The target is an AA1-like domain-containing protein from Pleosporineae.

Target sequence: MKFAIATLFAGVAAAAPTASPDVHGDPYETVTISNFSYAFPYKGNPQMNFYIHSQRVDNVHCAAVNFEVGGVYSCDDPSYTFRVLEETGHKLRLAHVLNGPSMVGDFFIRMYGPIPTALSQTGTSTADLDKEGTA

Starting binder: MRIIIRAYKINGKVHSVSHTLYNDDGSKFAEGSNPYDPPLTEDDAEEIVYMYLKYYPDASAELEIYENGSVKSKKIQ

A model of the two together, with the target as the first chain:
């Protein structure tokens, strides 16, 4: 088993440094969401997991347990937060605060699975954090 | 249909569960994986198999438990 595979979904908490220089000098950021996963285990509450990558961070893990529509949650890098806009988390609003105003963008996650309680992202989802707002 | 659910354990707890579903002719119907944080118990992983059987009640189904390079297998249906 490759070392990276063993840690991919099992709680990899390595976040890119939030102290990376702002090479653009403005609040805009293009974020890609990958490896989104929705699961609803029998006795548990819904879980969602995904990773973000941008000009500022690489492979930051975001997750929520027992989440609900309208709920707001922090990523492993807490300068990133997100709001669940629809039931499986497949539509969400991501916010980032880094030495300036909070900037937001909405993401639609294309998902697939053989049962409605175990869904995984197809491809990736990319959007800009180009509006001032909160999650 | 044949369903294989694989639970991947680290330090006694299940951190991800993968699935593979085969059509009767052996072709792959679906596959995927979901991480769990907080992790699940083995009993939770077994209940996931029954969640699949709710939607595919005539399928055969087995649970494979992976930990420390070992696998154990349990036929559920």
């Amino acid at each position: 088993m490759k070392f990276a595979i063993a840690t991919l979904f099992a709680g990899v908490a390595a976040a890119a440094p939030t102290a990376s220089p702002d090479v653009h000098g403005d609040p805009y950021e293009t974020v890609t969401i990958s490896n989104f996963s929705y699961a609803f285990p029998y006795k548990g509450n819904p879980q969602m997991n995904f990773y973000i990558h941008s000009q500022r961070v690489d492979n930051v893990h975001c997750a929520a347990v027992n989440f609900e529509v309208g709920g707001v949650y922090s990523c492993d890098d807490p300068s990133y937060t997100f709001r669940v806009l629809e039931e499986t988390g497949h539509k969400l609003r991501l916010a980032h605060v880094l030495n300036g105003p909070s900037m937001v963008g909405d993401f639609f996650i294309r998902m697939y699975g053989p049962i409605p309680t175990a869904l995984s992202q197809t491809g990736t989802s990319t959007a800009d954090l180009d509006k001032e707002g909160t999650a | 249909m044949r369903i294989i659910i694989r639970a991947y354990k680290i330090n006694g707890k299940v951190h991800s569960v993968s699935h593979t579903l085969y059509n009767d002719d052996g072709s792959k119907f679906a596959e995927g994986s979901n991480p769990y944080d907080p992790p699940l118990t083995e009993d939770d992983a077994e209940e996931i198999v029954y969640m699949y059987l709710k939607y595919y009640p005539d399928a055969s189904a087995e649970l494979e438990i992976y930990e420390n390079g070992s696998v154990k297998s349990k036929k559920i249906q």

All the structures and binding effects described here were computed, and none were measured.

Round 1 paired N34F with E47D, and the way I see it, the prediction was a gain for binding. On the binder's third strand, N34 had hydrogen-bonded to the target's S37 and the backbone of Y38 and L119. Phenylalanine gave up those bonds and lay against all three residues, plus A39 and A118, suggesting that the patch suits a broad nonpolar ring. In the helix, the shorter D47 still touched the target's Y42. Neither mutation was tested alone, and both entered the reference, the best design so far.

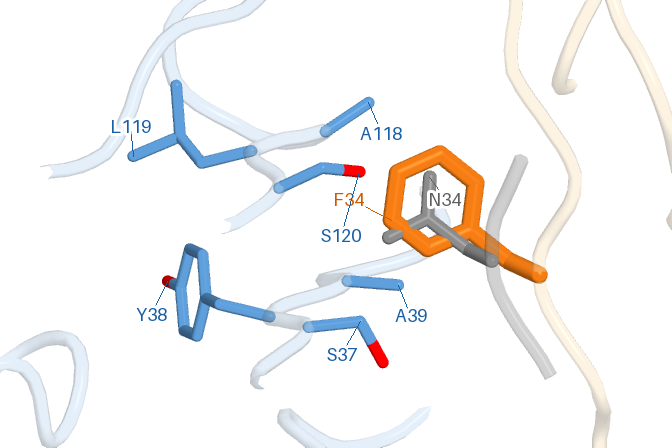
N34F beside target residues S37, Y38, A39, A118, L119 and S120, with the old side chain gray, the new one orange and the target blue. The close-ups each come from a single predicted structure, whose polar contacts are dashed; some don't hold up in repeat predictions, and the text doesn't count them.

With F29Y in round 2, the binder was predicted to bind worse. This third-strand residue had only grazed the target's P114, and tyrosine added just a faint touch on Y112. Such marginal contacts did not explain the loss, and F29 stayed.

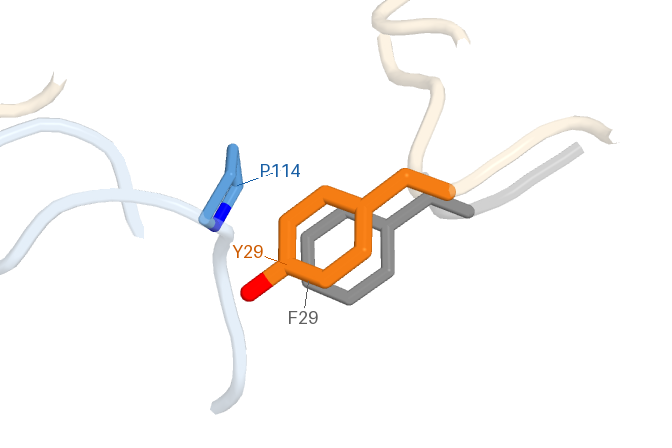
F29Y near the target's P114.

Round 3's mutation, P38E, was classed as affinity-enhancing in the predictions. Proline, in the binder's loop, had hardly reached the target's V65. Glutamate settled against V65, hydrogen-bonded to N45 and made a backbone hydrogen bond to Q47. Replacing proline frees a backbone NH and, here, supplied a polar tip, either of which may have helped. E38 was carried forward.

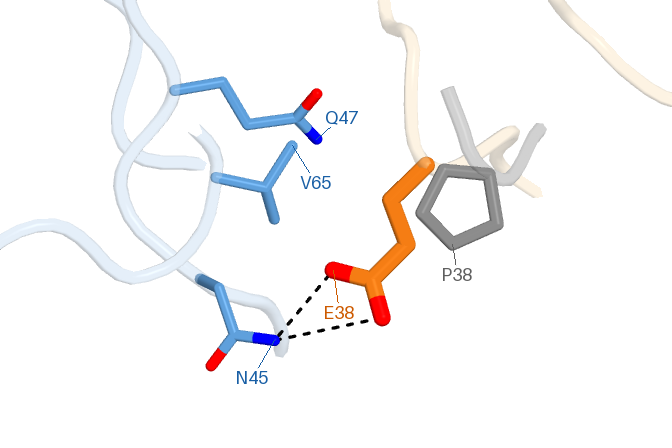
P38E with the target's N45, Q47 and V65.

I read round 4's L40Y as a large predicted loss for binding. Tyrosine touched the target's P41 just as leucine had, but the binder's nearby E38 lost its backbone bond to Q47. The bulkier ring may have nudged the loop out of place. The reference kept L40.

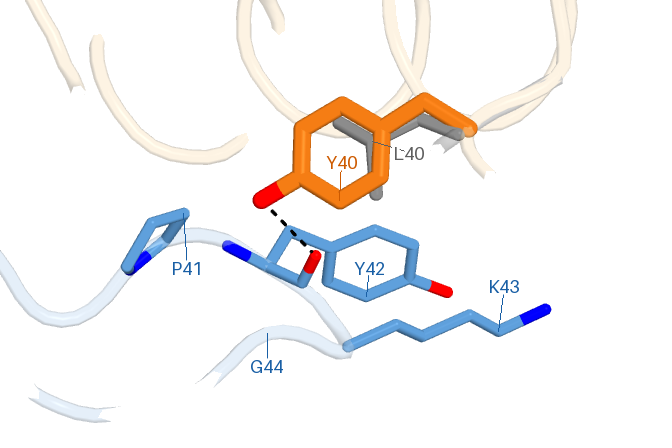
L40Y with the target's P41, Y42, K43 and G44, the old binder overlaid on the new pose.

When round 5 introduced Y55H, the binder was expected to bind worse. Histidine still met the target's I115 and P116 from the helix, but the pose shifted. The binder's F29 gained contacts with Y112 and G113, while its F34 left S37, Y38 and A39. A smaller, more polar ring probably held this hydrophobic spot less well, and Y55 was retained.

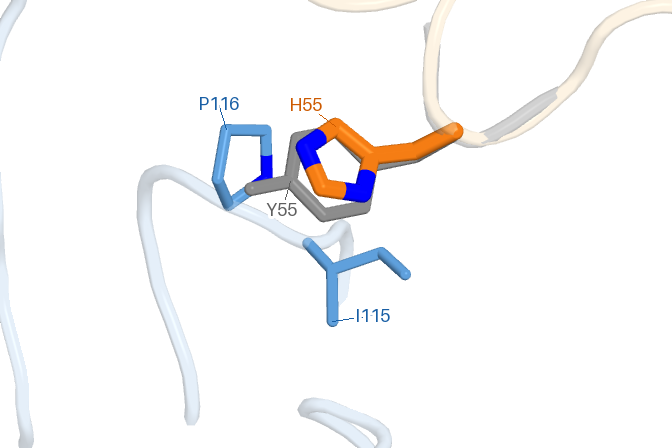
Y55H with the target's I115 and P116, the old binder overlaid on the new pose.

In round 6, M51E came out as a predicted affinity enhancer. Methionine had reached from the helix to the target's P41, Y42, I115 and T117. Glutamate touched only P41 and Y42, but added a hydrogen bond to the Y42 backbone. Elsewhere, the binder's I48 picked up P41, while L40 and D47 lost their contacts. A polar anchor may have been worth more here than wider nonpolar contact. E51 joined the reference.

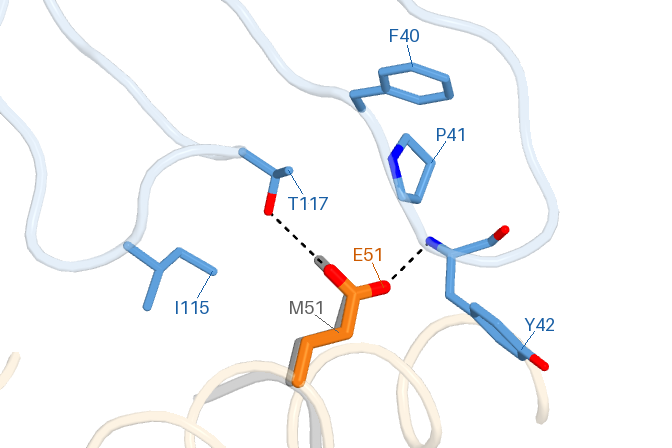
M51E among the target's F40, P41, Y42, I115 and T117.

Round 7 combined Y36N and E51Y, which I took as a large loss for predicted binding. No reliable pose emerged. In the reference, the binder's loop residue Y36 had covered the target's A39 and P41, and E51 had bonded to the Y42 backbone. Removing one ring or crowding in another could each have done the damage. Both mutations were dropped.

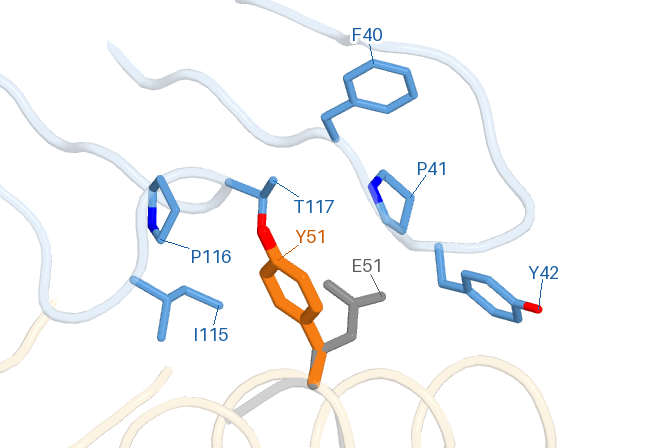
E51Y with the target's F40, P41, Y42, I115, P116 and T117, the variant overlaid on the earlier pose.

Given S16T in round 8, the binder was predicted to bind about equally well. Neither serine nor threonine at this second-strand position made a lasting contact with the target, so the extra methyl group had little to act on. The reference was unchanged.

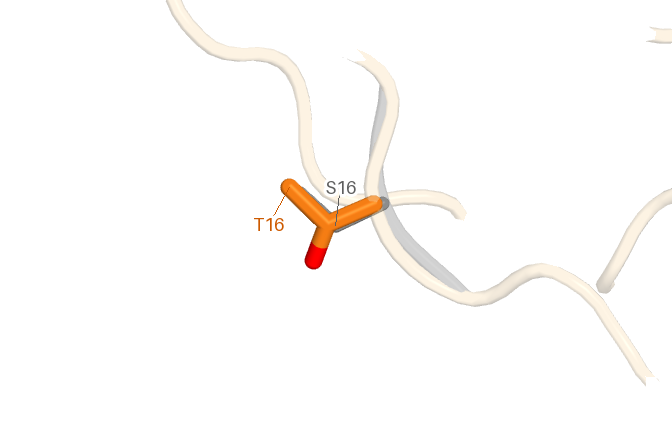
S16T, with no target residue close enough to be drawn.

The round 9 mutant, P35L with Y56A, was computed to be strongly affinity-reducing. It could not be placed on the target with confidence. P35, ending the binder's third strand, had rested on the target's N49. Y56, just past the helix, had both leaned on P114 and hydrogen-bonded to its backbone, which alanine's methyl group cannot reproduce. Losing proline's rigidity may also have mattered, and neither mutation was kept.

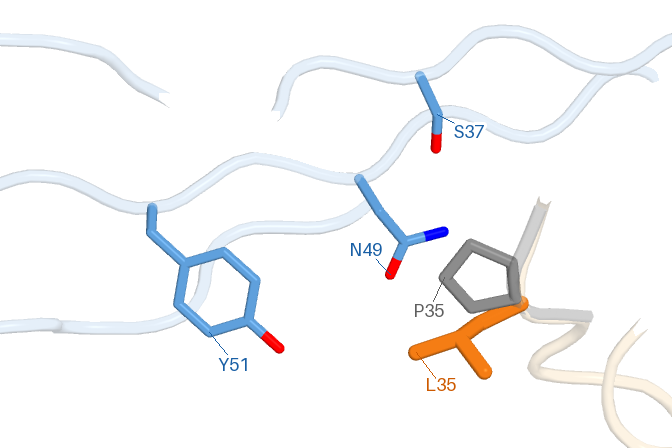
P35L with the target's S37, N49 and Y51, the variant overlaid on the earlier pose.

As I see it, round 10's D37N, E51L and Y52W were a large loss for modelled binding. The binder's loop residue D37 had hydrogen-bonded to the target's Q47 and N49, but N37 held no stable contact, and neither did L51. In the helix, W52 reached P114 as well as I115. The pose moved, bringing the binder's L40 to the target's K43 and pulling its H19 and L21 off P114. The lost polar anchors were a plausible cause, though the three mutations could not be separated. All were discarded.

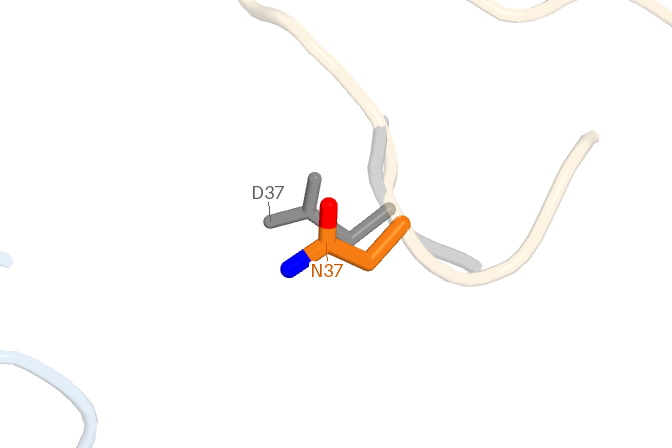
D37N, with the old binder overlaid on the new pose and no target residue near enough to be drawn.

With H19W, E38Y and E51L in round 11, the binder was expected to bind far worse. The predicted pose was too uncertain to yield new contacts. The mutant put a bulky ring where the second strand met the target's P114, and removed the glutamates that had bonded to N45 and the Y42 backbone. Any of these could have contributed, and the reference stood.

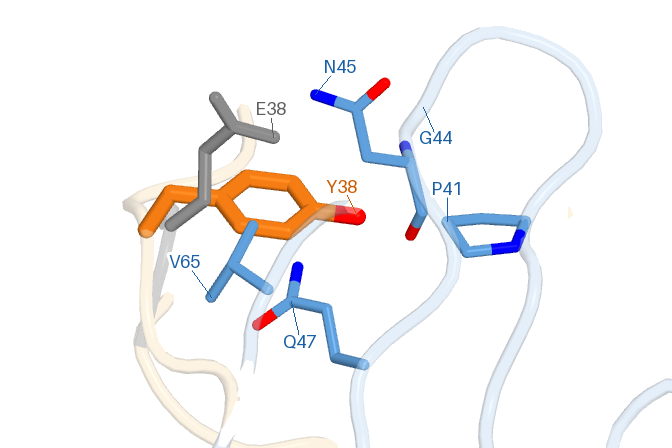
E38Y with the target's P41, G44, N45, Q47 and V65, the variant overlaid on the earlier pose.

Round 12's L40A was classed as sharply reducing predicted affinity. L40 had no persistent target contact in this reference, and alanine had none either. Yet the binder's P35 left the target's N49, Y36 left A39, and D37 lost its backbone bond to Q47, despite new contacts from D37 to V65 and Y52 to P114. Taken with L40Y, this suggested that leucine was the size needed to support the loop. It stayed.

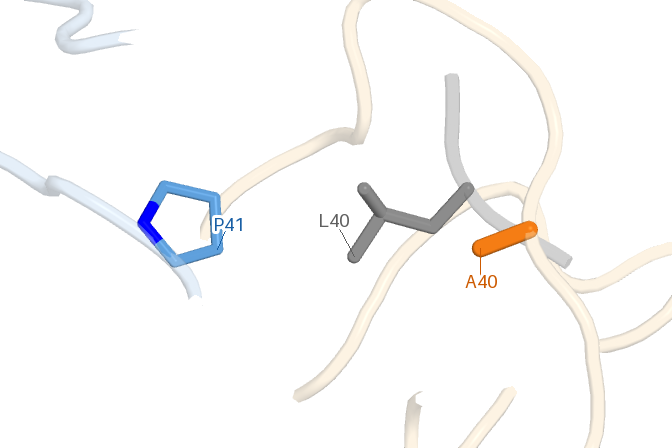
L40A near the target's P41.

Round 13 brought G32M, D37E and D44Q, to my eye a gain for predicted binding. On the third strand, glycine had only brushed the target's S120, whereas methionine lay against P114. The longer E37 kept the backbone bond to Q47, exchanged a hydrogen bond to N49 for one to H61, and reached A63 and V65. In the helix, Q44 skimmed the target's Y42, K43 and G44, where aspartate had made no regular contact.

Elsewhere, the binder's H19 and A30 left P114 and F34 left the target's Y38, while L40, D47 and E51 regained P41, Y42 and I115, respectively. The added reach at 32 and 37 looked useful, but the credit belonged to the trio, which was carried forward.

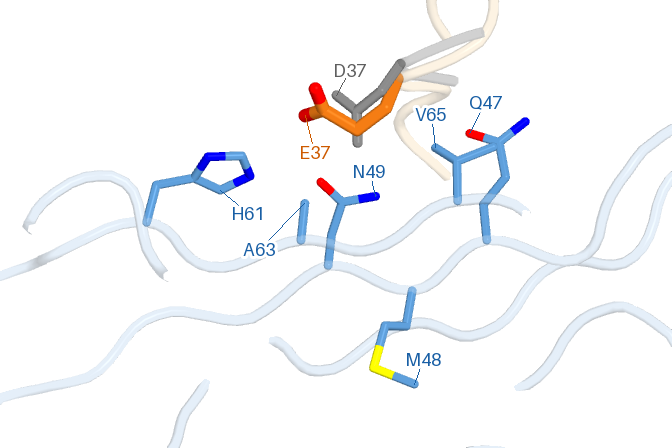
D37E with the target's Q47, M48, N49, H61, A63 and V65.

Once E37A, E51L and Y56A were made in round 14, the binder was predicted to bind far worse. A37 kept the backbone bond to the target's Q47 but lost H61, A63 and V65. A56 let go of P114, while L51 touched I115 as glutamate had. New hydrogen bonds from the binder's P35 to N49 and Q44 to Y42 did not compensate. The two alanines seemed the likelier culprits, though neither was isolated. None of the three was adopted.

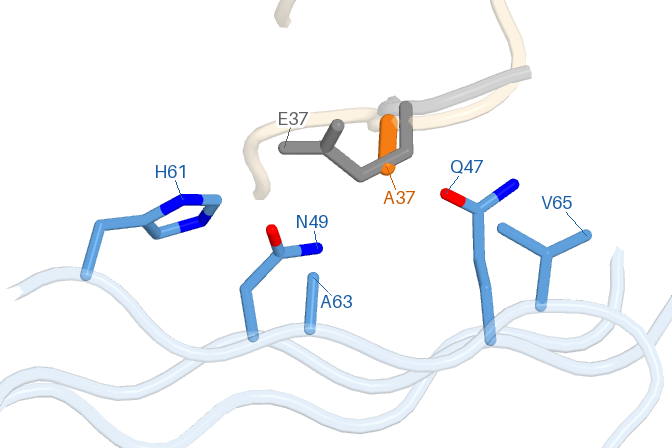
E37A with the target's Q47, N49, H61, A63 and V65.

E38Q, in round 15, was classed as neutral for predicted affinity. Glutamine preserved the hydrogen bonds to the target's N45 and Q47 and the contact with V65, and the binder's P35 gained a backbone bond to N49. Length and hydrogen bonding apparently mattered more here than negative charge. The reference kept E38.

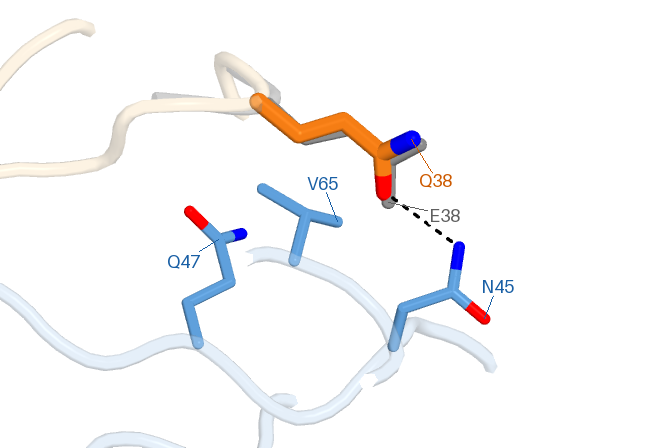
E38Q with the target's N45, Q47 and V65.

Round 16 tried E38Y alone, and I read the prediction as a large loss for binding. Tyrosine kept the backbone bond to the target's Q47 and spread across Q47, A64 and V65, but the hydrogen bond to N45 was gone. Extra surface contact seemed a poor substitute for a flexible side chain able to make that bond, so glutamate remained.

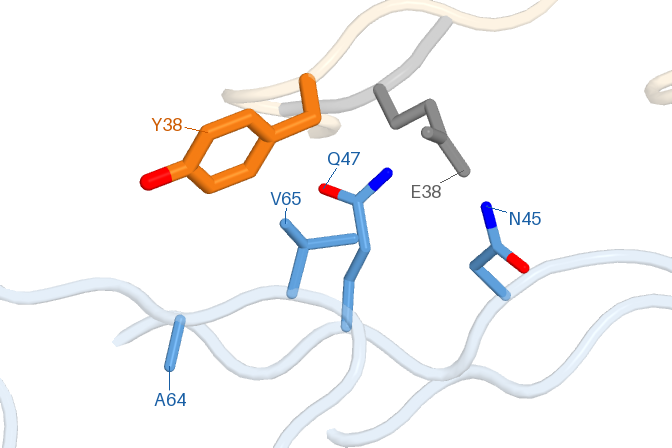
E38Y with the target's N45, Q47, A64 and V65.

With E38R and D47L in round 17, the binder was expected to bind worse. Arginine held on to the target's Q47 and V65 but also missed N45. L47 touched Y42 as aspartate had, and the binder's E51 gained a hydrogen bond to T117. The result fitted a role for the N45 bond, although D47L may have shared the blame. Both mutations were set aside.

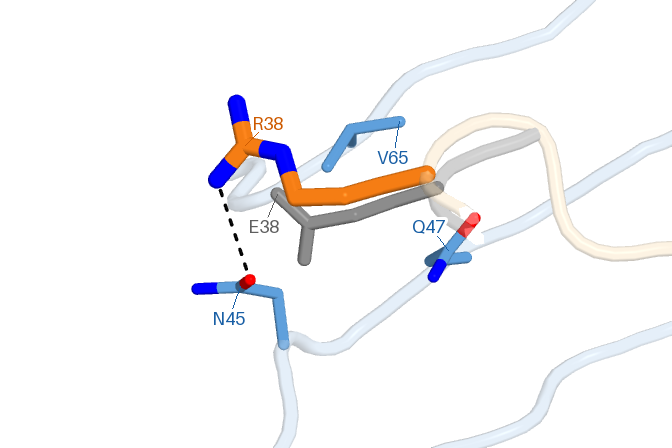
E38R with the target's N45, Q47 and V65.

Round 18's Y52T fell in the strongly affinity-reducing class of predictions. No trustworthy pose was found. Tyrosine had extended from the binder's helix onto the target's P114 and I115. Threonine was probably too short to cover them, and its branched side chain is also less comfortable in a helix. Y52 stayed.

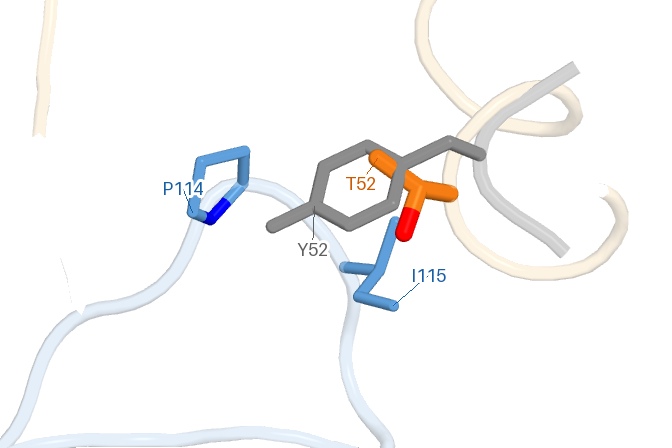
Y52T with the target's P114 and I115, the variant overlaid on the earlier pose.

The best design overall came from round 13 and carried G32M, N34F, D37E, P38E, D44Q, E47D and M51E. It had a confidently modelled interface and was predicted to bind far better than the starting binder.

Final binder: MRIIIRAYKINGKVHSVSHTLYNDDGSKFAEMSFPYEEPLTEDQAEDIVYEYLKYYPDASAELEIYENGSVKSKKIQ

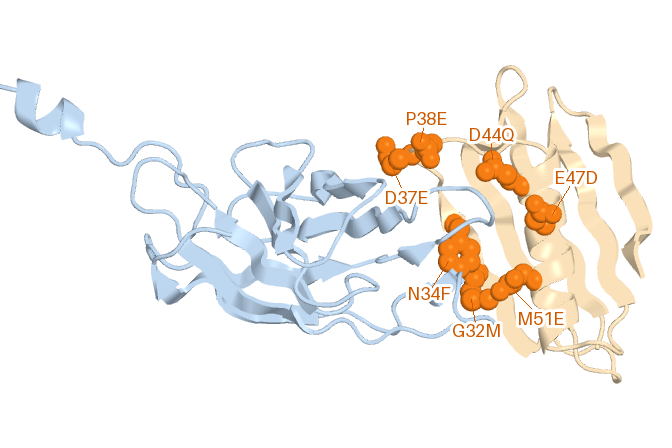
The final complex, with the target pale blue, the binder pale orange and the side chains that differ from the start as orange spheres.

For this target, the predictions favor hydrophobic cover over the P114, I115 and P116 loop, supplied by the binder's L21, M32, Y52, Y55 and Y56, with Y56 also bonding to the P114 backbone. They favor aromatic rings at binder positions 34 and 36 as well, with F34 on the target's S37, A118 and L119, and Y36 on A39 and P41. Between them, the binder's P35 rests on N49. The support for M32, F34, P35, Y36 and Y56 comes from contacts and combined mutations only.

In the binder's loop, the predictions favor flexible polar side chains: glutamate at 37 to reach the target's H61, and glutamate or glutamine at 38 to reach N45, with both backbones bonded to Q47. Leucine is preferred at 40. So is glutamate at 51, though its bond to the target's Y42 did not persist in the final design.

The changes to avoid, by these predictions, are shrinking the tyrosines at binder positions 52 and 55, putting tyrosine at 38, and swapping L40 for something much larger or smaller. F29Y was also unfavorable, and every combination that replaced E51 or Y56 was predicted to bind far worse.